A minibinder for a metallo-beta-lactamase domain

How does a small helical protein hold on to a surface where greasy side chains lie among charged ones? It has to cover the hydrophobic patches while leaving nearby lysines and carboxylates with either water or a polar partner. That is our problem on this metallo-beta-lactamase domain-containing protein from Gammaproteobacteria. Nothing here is measured: both structures and outcomes are computed predictions.

Here is the target: MKLTFYGVRGSIPAPGKDFIEYGGNTACVHIELNDGTDIVLDAGTGIKRLGTHLVSKDSDIHLLLSHNHWDHIQGFPFFAPIFQSDRKIFITPGCTAFQQQDDAVLRQMNGSTFPVDHHSLPSVIQILPRINRGENRQIGSATVSTQAMNHPGSGSSYLIEADGKRLAYITDNELYPPHNKHTDFLQWVEFAKDADIIIHDAQYLQTDMPTKSGWGHSVAEETVKLAMACNAKRLALYSHDHDRTDQDIRAIEQHCHDVVKLGGAELTVFAAAEGMTIDLNRPQ

And here is our starting binder, 93 residues long: MREEFLEYLREKIRDILENFQDSYKEVLKRILRLEAVDAYLNFKDEDEDELEEVFREEIEIFLEILEENGYEDIFDDDLEDFESFEEKLRRRR

Modelled complex:
Amino acid sequence: MKLTFYGVRGSIPAPGKDFIEYGGNTACVHIELNDGTDIVLDAGTGIKRLGTHLVSKDSDIHLLLSHNHWDHIQGFPFFAPIFQSDRKIFITPGCTAFQQQDDAVLRQMNGSTFPVDHHSLPSVIQILPRINRGENRQIGSATVSTQAMNHPGSGSSYLIEADGKRLAYITDNELYPPHNKHTDFLQWVEFAKDADIIIHDAQYLQTDMPTKSGWGHSVAEETVKLAMACNAKRLALYSHDHDRTDQDIRAIEQHCHDVVKLGGAELTVFAAAEGMTIDLNRPQ
Amino acid sequence: MREEFLEYLREKIRDILENFQDSYKEVLKRILRLEAVDAYLNFKDEDEDELEEVFREEIEIFLEILEENGYEDIFDDDLEDFESFEEKLRRRR
Repeated sequence: MKLTFYGVRGSIPAPGKDFIEYGGNTACVHIELNDGTDIVLDAGTGIKRLGTHLVSKDSDIHLLLSHNHWDHIQGFPFFAPIFQSDRKIFITPGCTAFQQQDDAVLRQMNGSTFPVDHHSLPSVIQILPRINRGENRQIGSATVSTQAMNHPGSGSSYLIEADGKRLAYITDNELYPPHNKHTDFLQWVEFAKDADIIIHDAQYLQTDMPTKSGWGHSVAEETVKLAMACNAKRLALYSHDHDRTDQDIRAIEQHCHDVVKLGGAELTVFAAAEGMTIDLNRPQ
Repeated sequence: MREEFLEYLREKIRDILENFQDSYKEVLKRILRLEAVDAYLNFKDEDEDELEEVFREEIEIFLEILEENGYEDIFDDDLEDFESFEEKLRRRR
């Protein structure tokens, strides 16, 4: 199981010289299984560059969406494989059709907000049912399950089990939401227990609370506490606030290192950066 | 600010304890040590009295919420170890 970060920014792209080290593209993570299966987590602006890589492969593409917010779908029209004849792309929505449209990622391609209507695409795109809580789906050699996000409009976090490894993708989640709680802290611990990596929303700082309470994001220090409670091996701080410079993210990372050191745990914490590749089956 | 920090702590502990079971005692102990680490890192550059007061108020909040949820004695044997850990943190200043 090998993962690559293609987009790590929350809410809106962050272009500029002060955002180059970690990157300004929005949410997209690529997972390559040992059997050659390609899983894509979210379709933010980072998916464009991933598309350049995947267009040279013949594998089916499995896109897992957390939810339909703009920063998680806006890159899809620029994903080169959707323009390949007969290329198979399977899309798993993160939300129910009642709460949000499960084809929202396609509907931005309507001849108005994007000049190509998605009905004219030469690829074979199939919208699959959402993976409900308590259900599993097989994607290649992977067992994939979900947990409900604490985020406005809800959505899905993903646990991906393959190659003897466990990867938890928990984006756009508030650990202690003041209202509309879908998943409590101890349920997160059970979901991501013994994870080889947790990729978690870390958009806020302690100083953002209580002002930003209820907006569906997590305080970076609290994600460290979750990862330690899970006995996780690695924590990737993800969904960086669009105003946080490279210097700001380095300071957040250092603060989280200090929390781990003083807490006495064997957890590797890092801020996710574009182009960063991790092979979970090899020593880091 | 201390007041905002402690109000957020109160919200977190209430949320964790809402569905608490005795099997989670060791997880909760770990979380409390990490709350002390977090308080140290946020207040280590303040007066020694301010950091000491934050630590004292954290323990009070925790014990108060345990009592509210019917767990008033669950950590009696662990308080000395927790206070010793806080003392180690203060010595790092």

The binder's first helix runs past target Tyr176, Lys181 and Glu222. Its second crosses target Phe185, Lys225 and Met228 and reaches Val259 and Leu262. Each step makes replacements in the best design so far, which we'll call the template.

Step 1. L34Q appears, in the prediction, to impair binding to the target. Leu34, on the binder's second helix, rests against target Lys225 and Met228, and glutamine keeps only Met228. Binder Arg30 and Arg33 gain hydrogen bonds to the target backbone, but binder Lys12 and Leu41 lose some packing. A polar amide probably suits this patch less well than leucine, so the template stands.

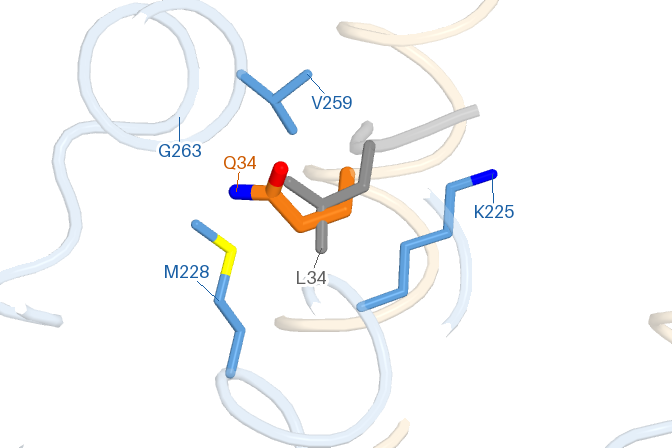
L34Q is shown with the old side chain gray, the new one orange, and target Lys225, Met228 and Val259 blue. Each close-up shows one of several predicted models, with close polar atoms joined by dashes; the text counts only contacts that most of the models share.

Step 2. The Y8M/D15M/R92V replacements greatly reduce predicted affinity. In the template, binder Tyr8 lies against target Gln206, Met209 and Val219, Asp15 pairs with target Lys181, and Arg92 touches target Leu262. The variant cannot be placed reliably, so we set it aside without knowing which change does the damage.

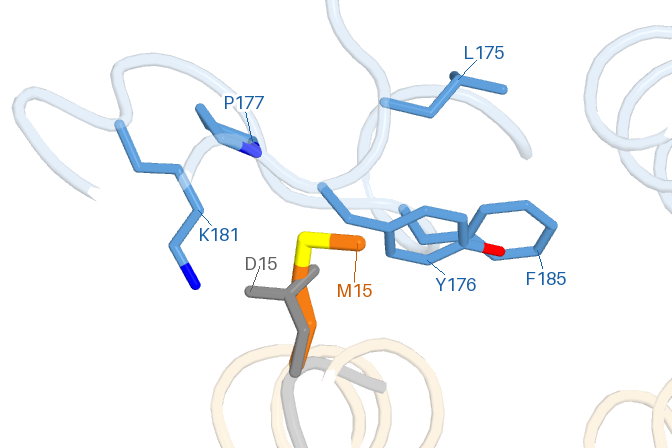
D15M is laid onto the earlier pose, beside target Tyr176, Lys181 and Phe185.

Step 3. Should K12H be made, recognition of the target is expected to deteriorate. Lys12, on the binder's first helix, leans on target Tyr176 and forms a salt bridge with Glu222, despite the target's Lys225 nearby. Histidine packs and hydrogen-bonds with Tyr176, and binder Tyr8 gains a hydrogen bond to Glu222. Apparently these don't repay the lost salt bridge, and we keep lysine.

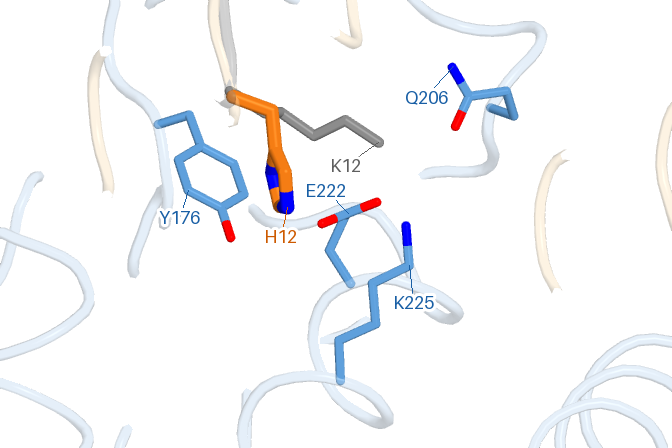
K12H is seen with target Tyr176, Glu222 and Lys225.

Step 4. It seems that Y8N/K12L/R92M, placed in the template, is unfavorable to modelled binding. Asn8 leaves tyrosine's partners for target Tyr176, Leu12 meets target Phe185 and has no salt bridge, and Met92 only grazes target Leu262. Binder Ile16 also loses its aromatic partners. The first helix seems to sit differently, though we can't blame any single replacement, and none is kept.

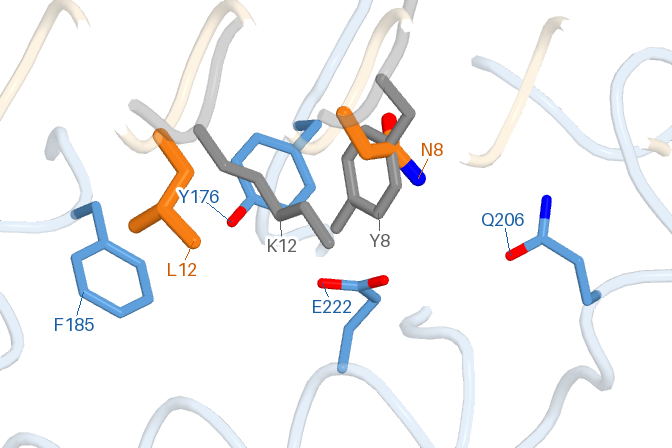
K12L and Y8N appear near target Tyr176, Phe185 and Glu222, with the old binder laid onto the new pose.

Step 5. K12I appears to impair predicted binding. Isoleucine still touches target Tyr176 but cannot pair with Glu222, and binder Asp38 loses its packing against target Lys225. Histidine, leucine and isoleucine have all given up the same salt bridge, which suggests that lysine's charged tip matters. Lysine stays.

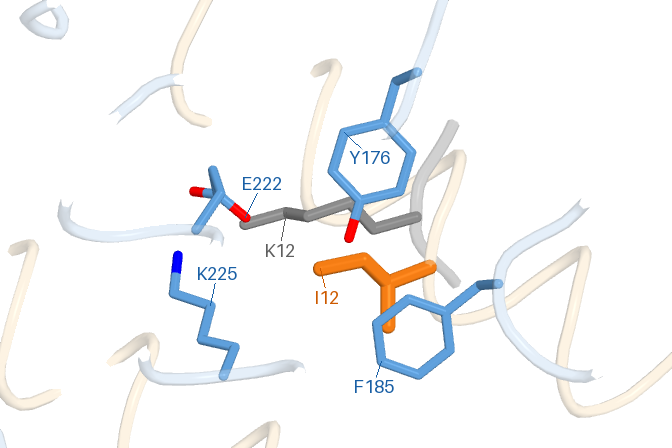
K12I appears near target Tyr176, Glu222 and Lys225, with the old binder laid onto the new pose.

Step 6. The V37I replacement sharply reduces computed affinity. Val37, on the binder's second helix, nestles against target Val259 and Leu262, and with isoleucine no dependable complex emerges. The extra carbon may be awkward to fit, but we have no reliable contacts to show that. We keep valine.

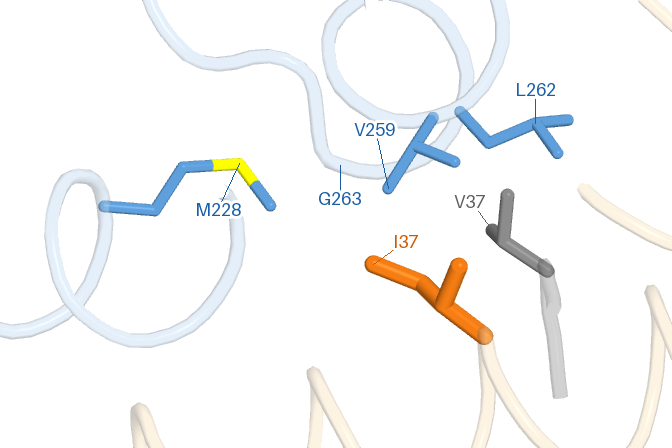
V37I is shown beside target Met228, Val259 and Leu262.

Step 7. Should D15S be made, recognition is predicted to improve greatly. Asp15, on the binder's first helix, touches target Tyr176 and forms a salt bridge with Lys181. Serine stays against Tyr176 and hydrogen-bonds to Lys181 through both side chain and backbone. A small neutral group may satisfy that lysine while shedding water more cheaply than a carboxylate does, especially as binder Glu18 already offers a countercharge. This becomes the template.

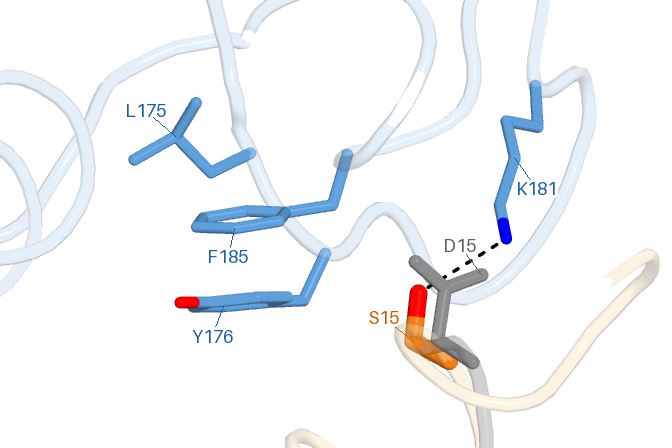
D15S is shown with target Tyr176, Lys181 and Phe185.

Step 8. It seems that F5S/E35Y/N42D is strongly unfavorable to predicted binding. It removes binder Phe5's ring from target Gln206, takes away Glu35's charge pairing with target Lys225, and puts an acid where binder Asn42 brushes Gln206. The variant's position is too uncertain to separate these effects, and the template stands.

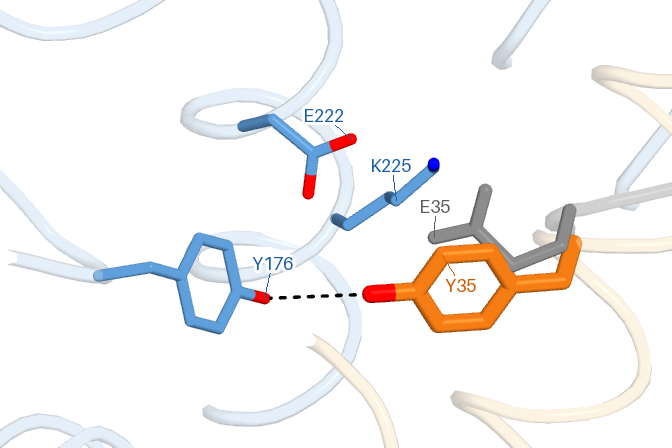
E35Y is seen beside target Tyr176, Glu222 and Lys225.

Step 9. V37I, now in the template carrying Ser15, appears to impair modelled binding severely. Valine sits against target Val259 and Leu262, whereas isoleucine again leaves the binder without a trustworthy placement. The gain on the first helix doesn't rescue it, so valine remains.

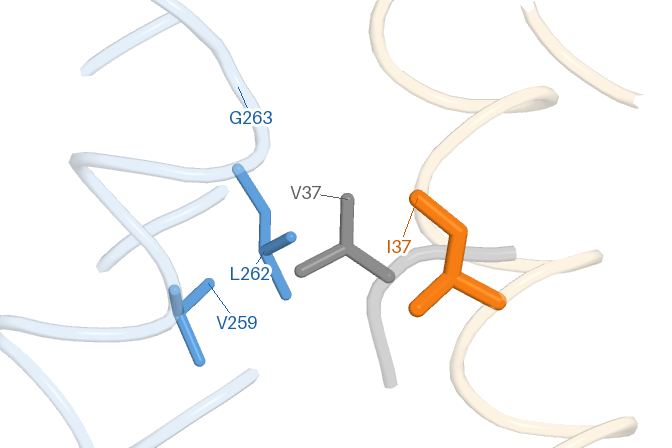
V37I is drawn with target Val259, Leu262 and Gly263.

Step 10. The I16L/Y24H/N69F replacements are roughly neutral for predicted affinity. Leu16 keeps target Tyr176 and Phe185 and adds Leu186. His24 also touches Leu186 but lacks tyrosine's hydrogen bond to target Glu190, while binder position 69 has no lasting contact either way. Binder Ser15 loses its backbone hydrogen bond too. Gains and losses may cancel, and we carry none forward.

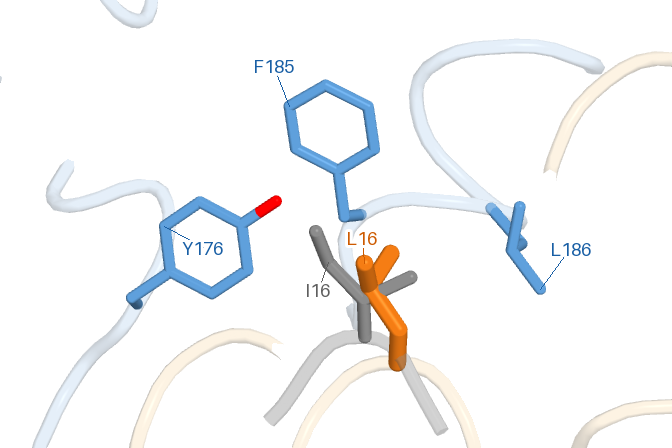
I16L is shown with target Tyr176, Phe185 and Leu186.

Step 11. Should E7Q be made, recognition is expected to continue essentially unaltered. Glu7, on the binder's first helix, only skims target Pro210, and glutamine finds no steady partner. Charge at this edge probably matters little, and the template is unchanged.

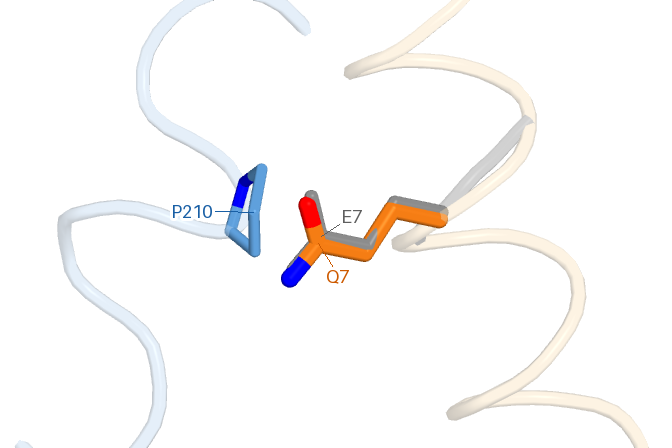
E7Q is seen near target Pro210.

Step 12. It seems that I16M, placed in the template, is inconsequential for computed binding. Methionine covers target Tyr176 and Phe185 just as isoleucine does, suggesting that these rings accept more than one hydrophobic shape. We stay with isoleucine.

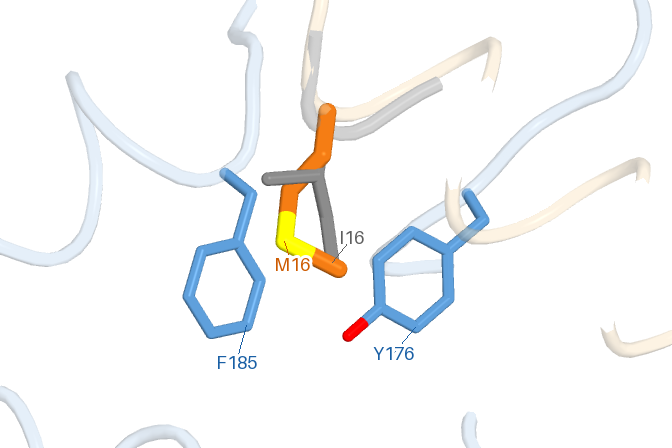
I16M is drawn beside target Tyr176 and Phe185.

Step 13. D38S appears to improve predicted binding. Asp38, on the binder's second helix, forms a salt bridge with target Lys225 but also sits near the target's negative Glu222. Serine hydrogen-bonds to target Glu221 and Lys225, plausibly keeping a polar link while relieving repulsion. Elsewhere, binder Ile31 gains contact with Lys225 and binder Tyr8 leaves target Gln206. Ser38 joins the template.

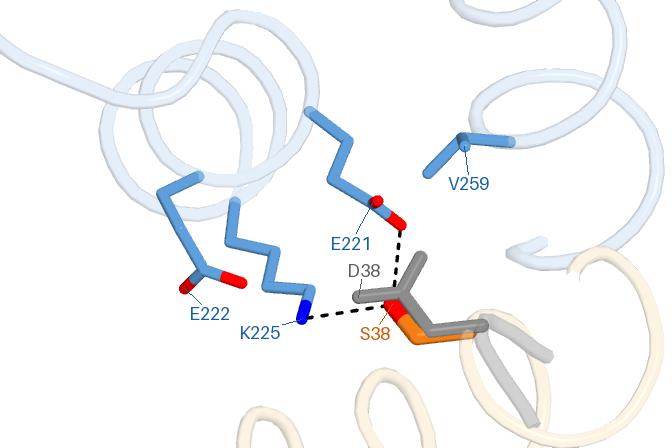
D38S is shown among target Glu221, Glu222 and Lys225.

Step 14. The Y24H/V37I/D76E replacements reduce modelled affinity. His24 gives up the hydrogen bond to target Glu190, and binder loop position 76 makes no steady contact before or after. This time Ile37 does settle against target Val259 and Leu262, so it isn't simply too big to fit. We can't apportion the loss, and the template stands.

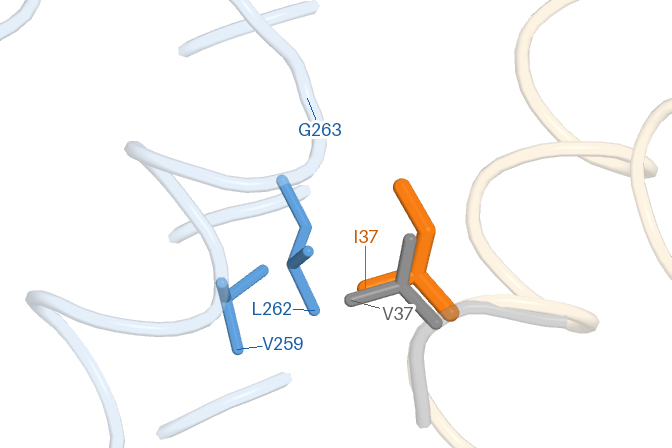
V37I appears next to target Val259, Leu262 and Gly263.

Step 15. Should I16L be made alone, predicted recognition stays about the same. Leucine holds on to target Phe185 and trades Tyr176 for Leu186, which binder Val27 now touches as well. Again the position seems tolerant of hydrophobic shapes, and isoleucine remains.

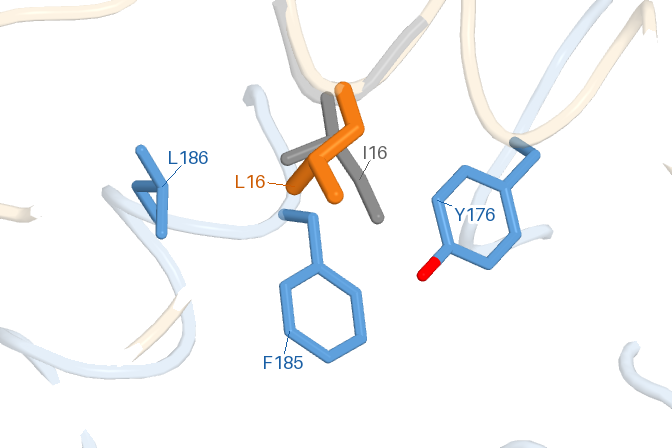
I16L is seen beside target Tyr176, Phe185 and Leu186.

Step 16. It seems that R30K/L34D/V37I, all on the binder's second helix, is highly unfavorable to computed binding. Lys30 loses arginine's packing and hydrogen bond with target Met228. Asp34 also leaves Met228, touching only target Lys225, while Ile37 keeps valine's partners. Uncovering Met228 could be costly, but V37I has hurt on its own, so the cause is unresolved. We keep none of them.

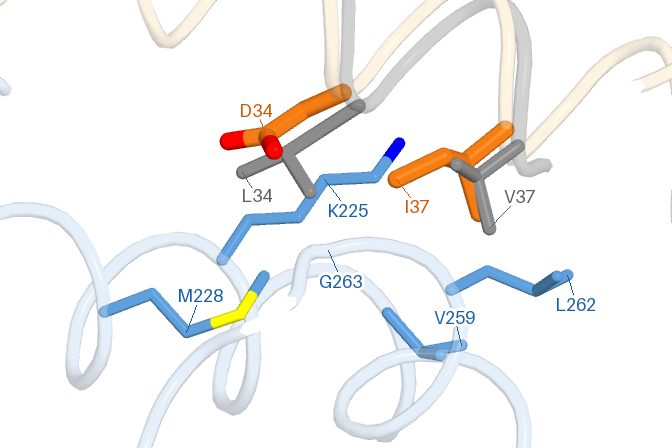
V37I and L34D are shown with target Lys225, Met228, Val259 and Leu262.

Step 17. E11F/Y24H/R30L appears to improve modelled binding. Binder Glu11 scarcely reaches the target, whereas Phe11 lies against target Tyr176, Pro177 and Pro178, natural partners for an aromatic ring. Leu30 gives up arginine's hydrogen bond but covers target Met228 and Ala229. His24 keeps target Leu186 and loses Glu190, and binder Ser15 loses its packing and backbone hydrogen bond. Added hydrophobic contact may outweigh those losses, though no replacement is tested alone. All three are carried forward.

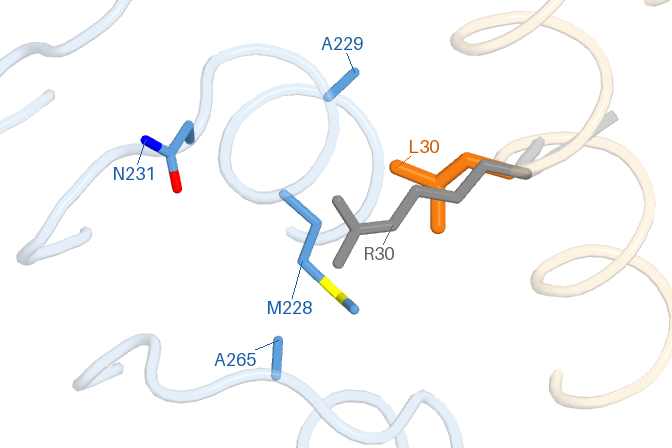
R30L is drawn with target Met228, Ala229 and Asn231.

That makes E11F/D15S/Y24H/R30L/D38S our best design, predicted to bind far better than the start, with a confidently modelled interface.

Its sequence is: MREEFLEYLRFKIRSILENFQDSHKEVLKLILRLEAVSAYLNFKDEDEDELEEVFREEIEIFLEILEENGYEDIFDDDLEDFESFEEKLRRRR

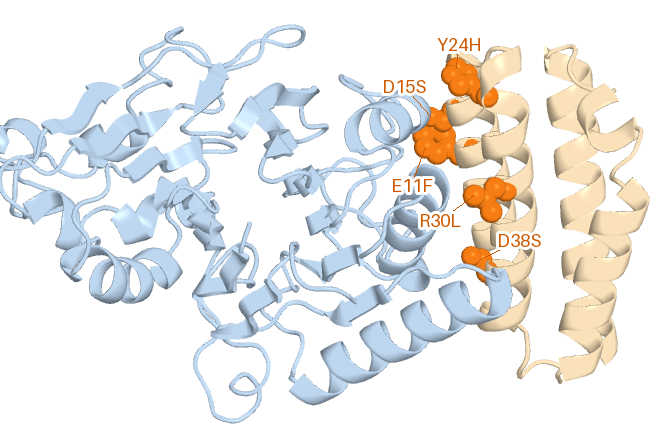
The whole final complex shows the target in pale blue, the binder in pale orange, and side chains that differ from the start as orange spheres.

So what does this target want? On the binder's first helix, the predictions favor lysine at 12 to pair with target Glu222, a small hydrogen-bonding serine at 15 for target Lys181, and a medium-sized hydrophobic residue at 16 against target Phe185. On the second, they favor leucine at 34 over target Met228, valine at 37 against target Val259 and Leu262, and neutral serine at 38, where the target's acids crowd around Lys225. Phenylalanine at 11 and leucine at 30 are favored as part of a group with histidine at 24. Binder Phe5, Tyr8, Ile31 and Leu41 add packing, and Glu18 and Glu35 add salt bridges, though their individual worth is untested.

The predictions argue against losing the charge at 12, making 34 polar, or enlarging 37 to isoleucine. They also caution against answering every target lysine with an acid: at both 15 and 38, they prefer serine's hydrogen bonds to aspartate's salt bridge.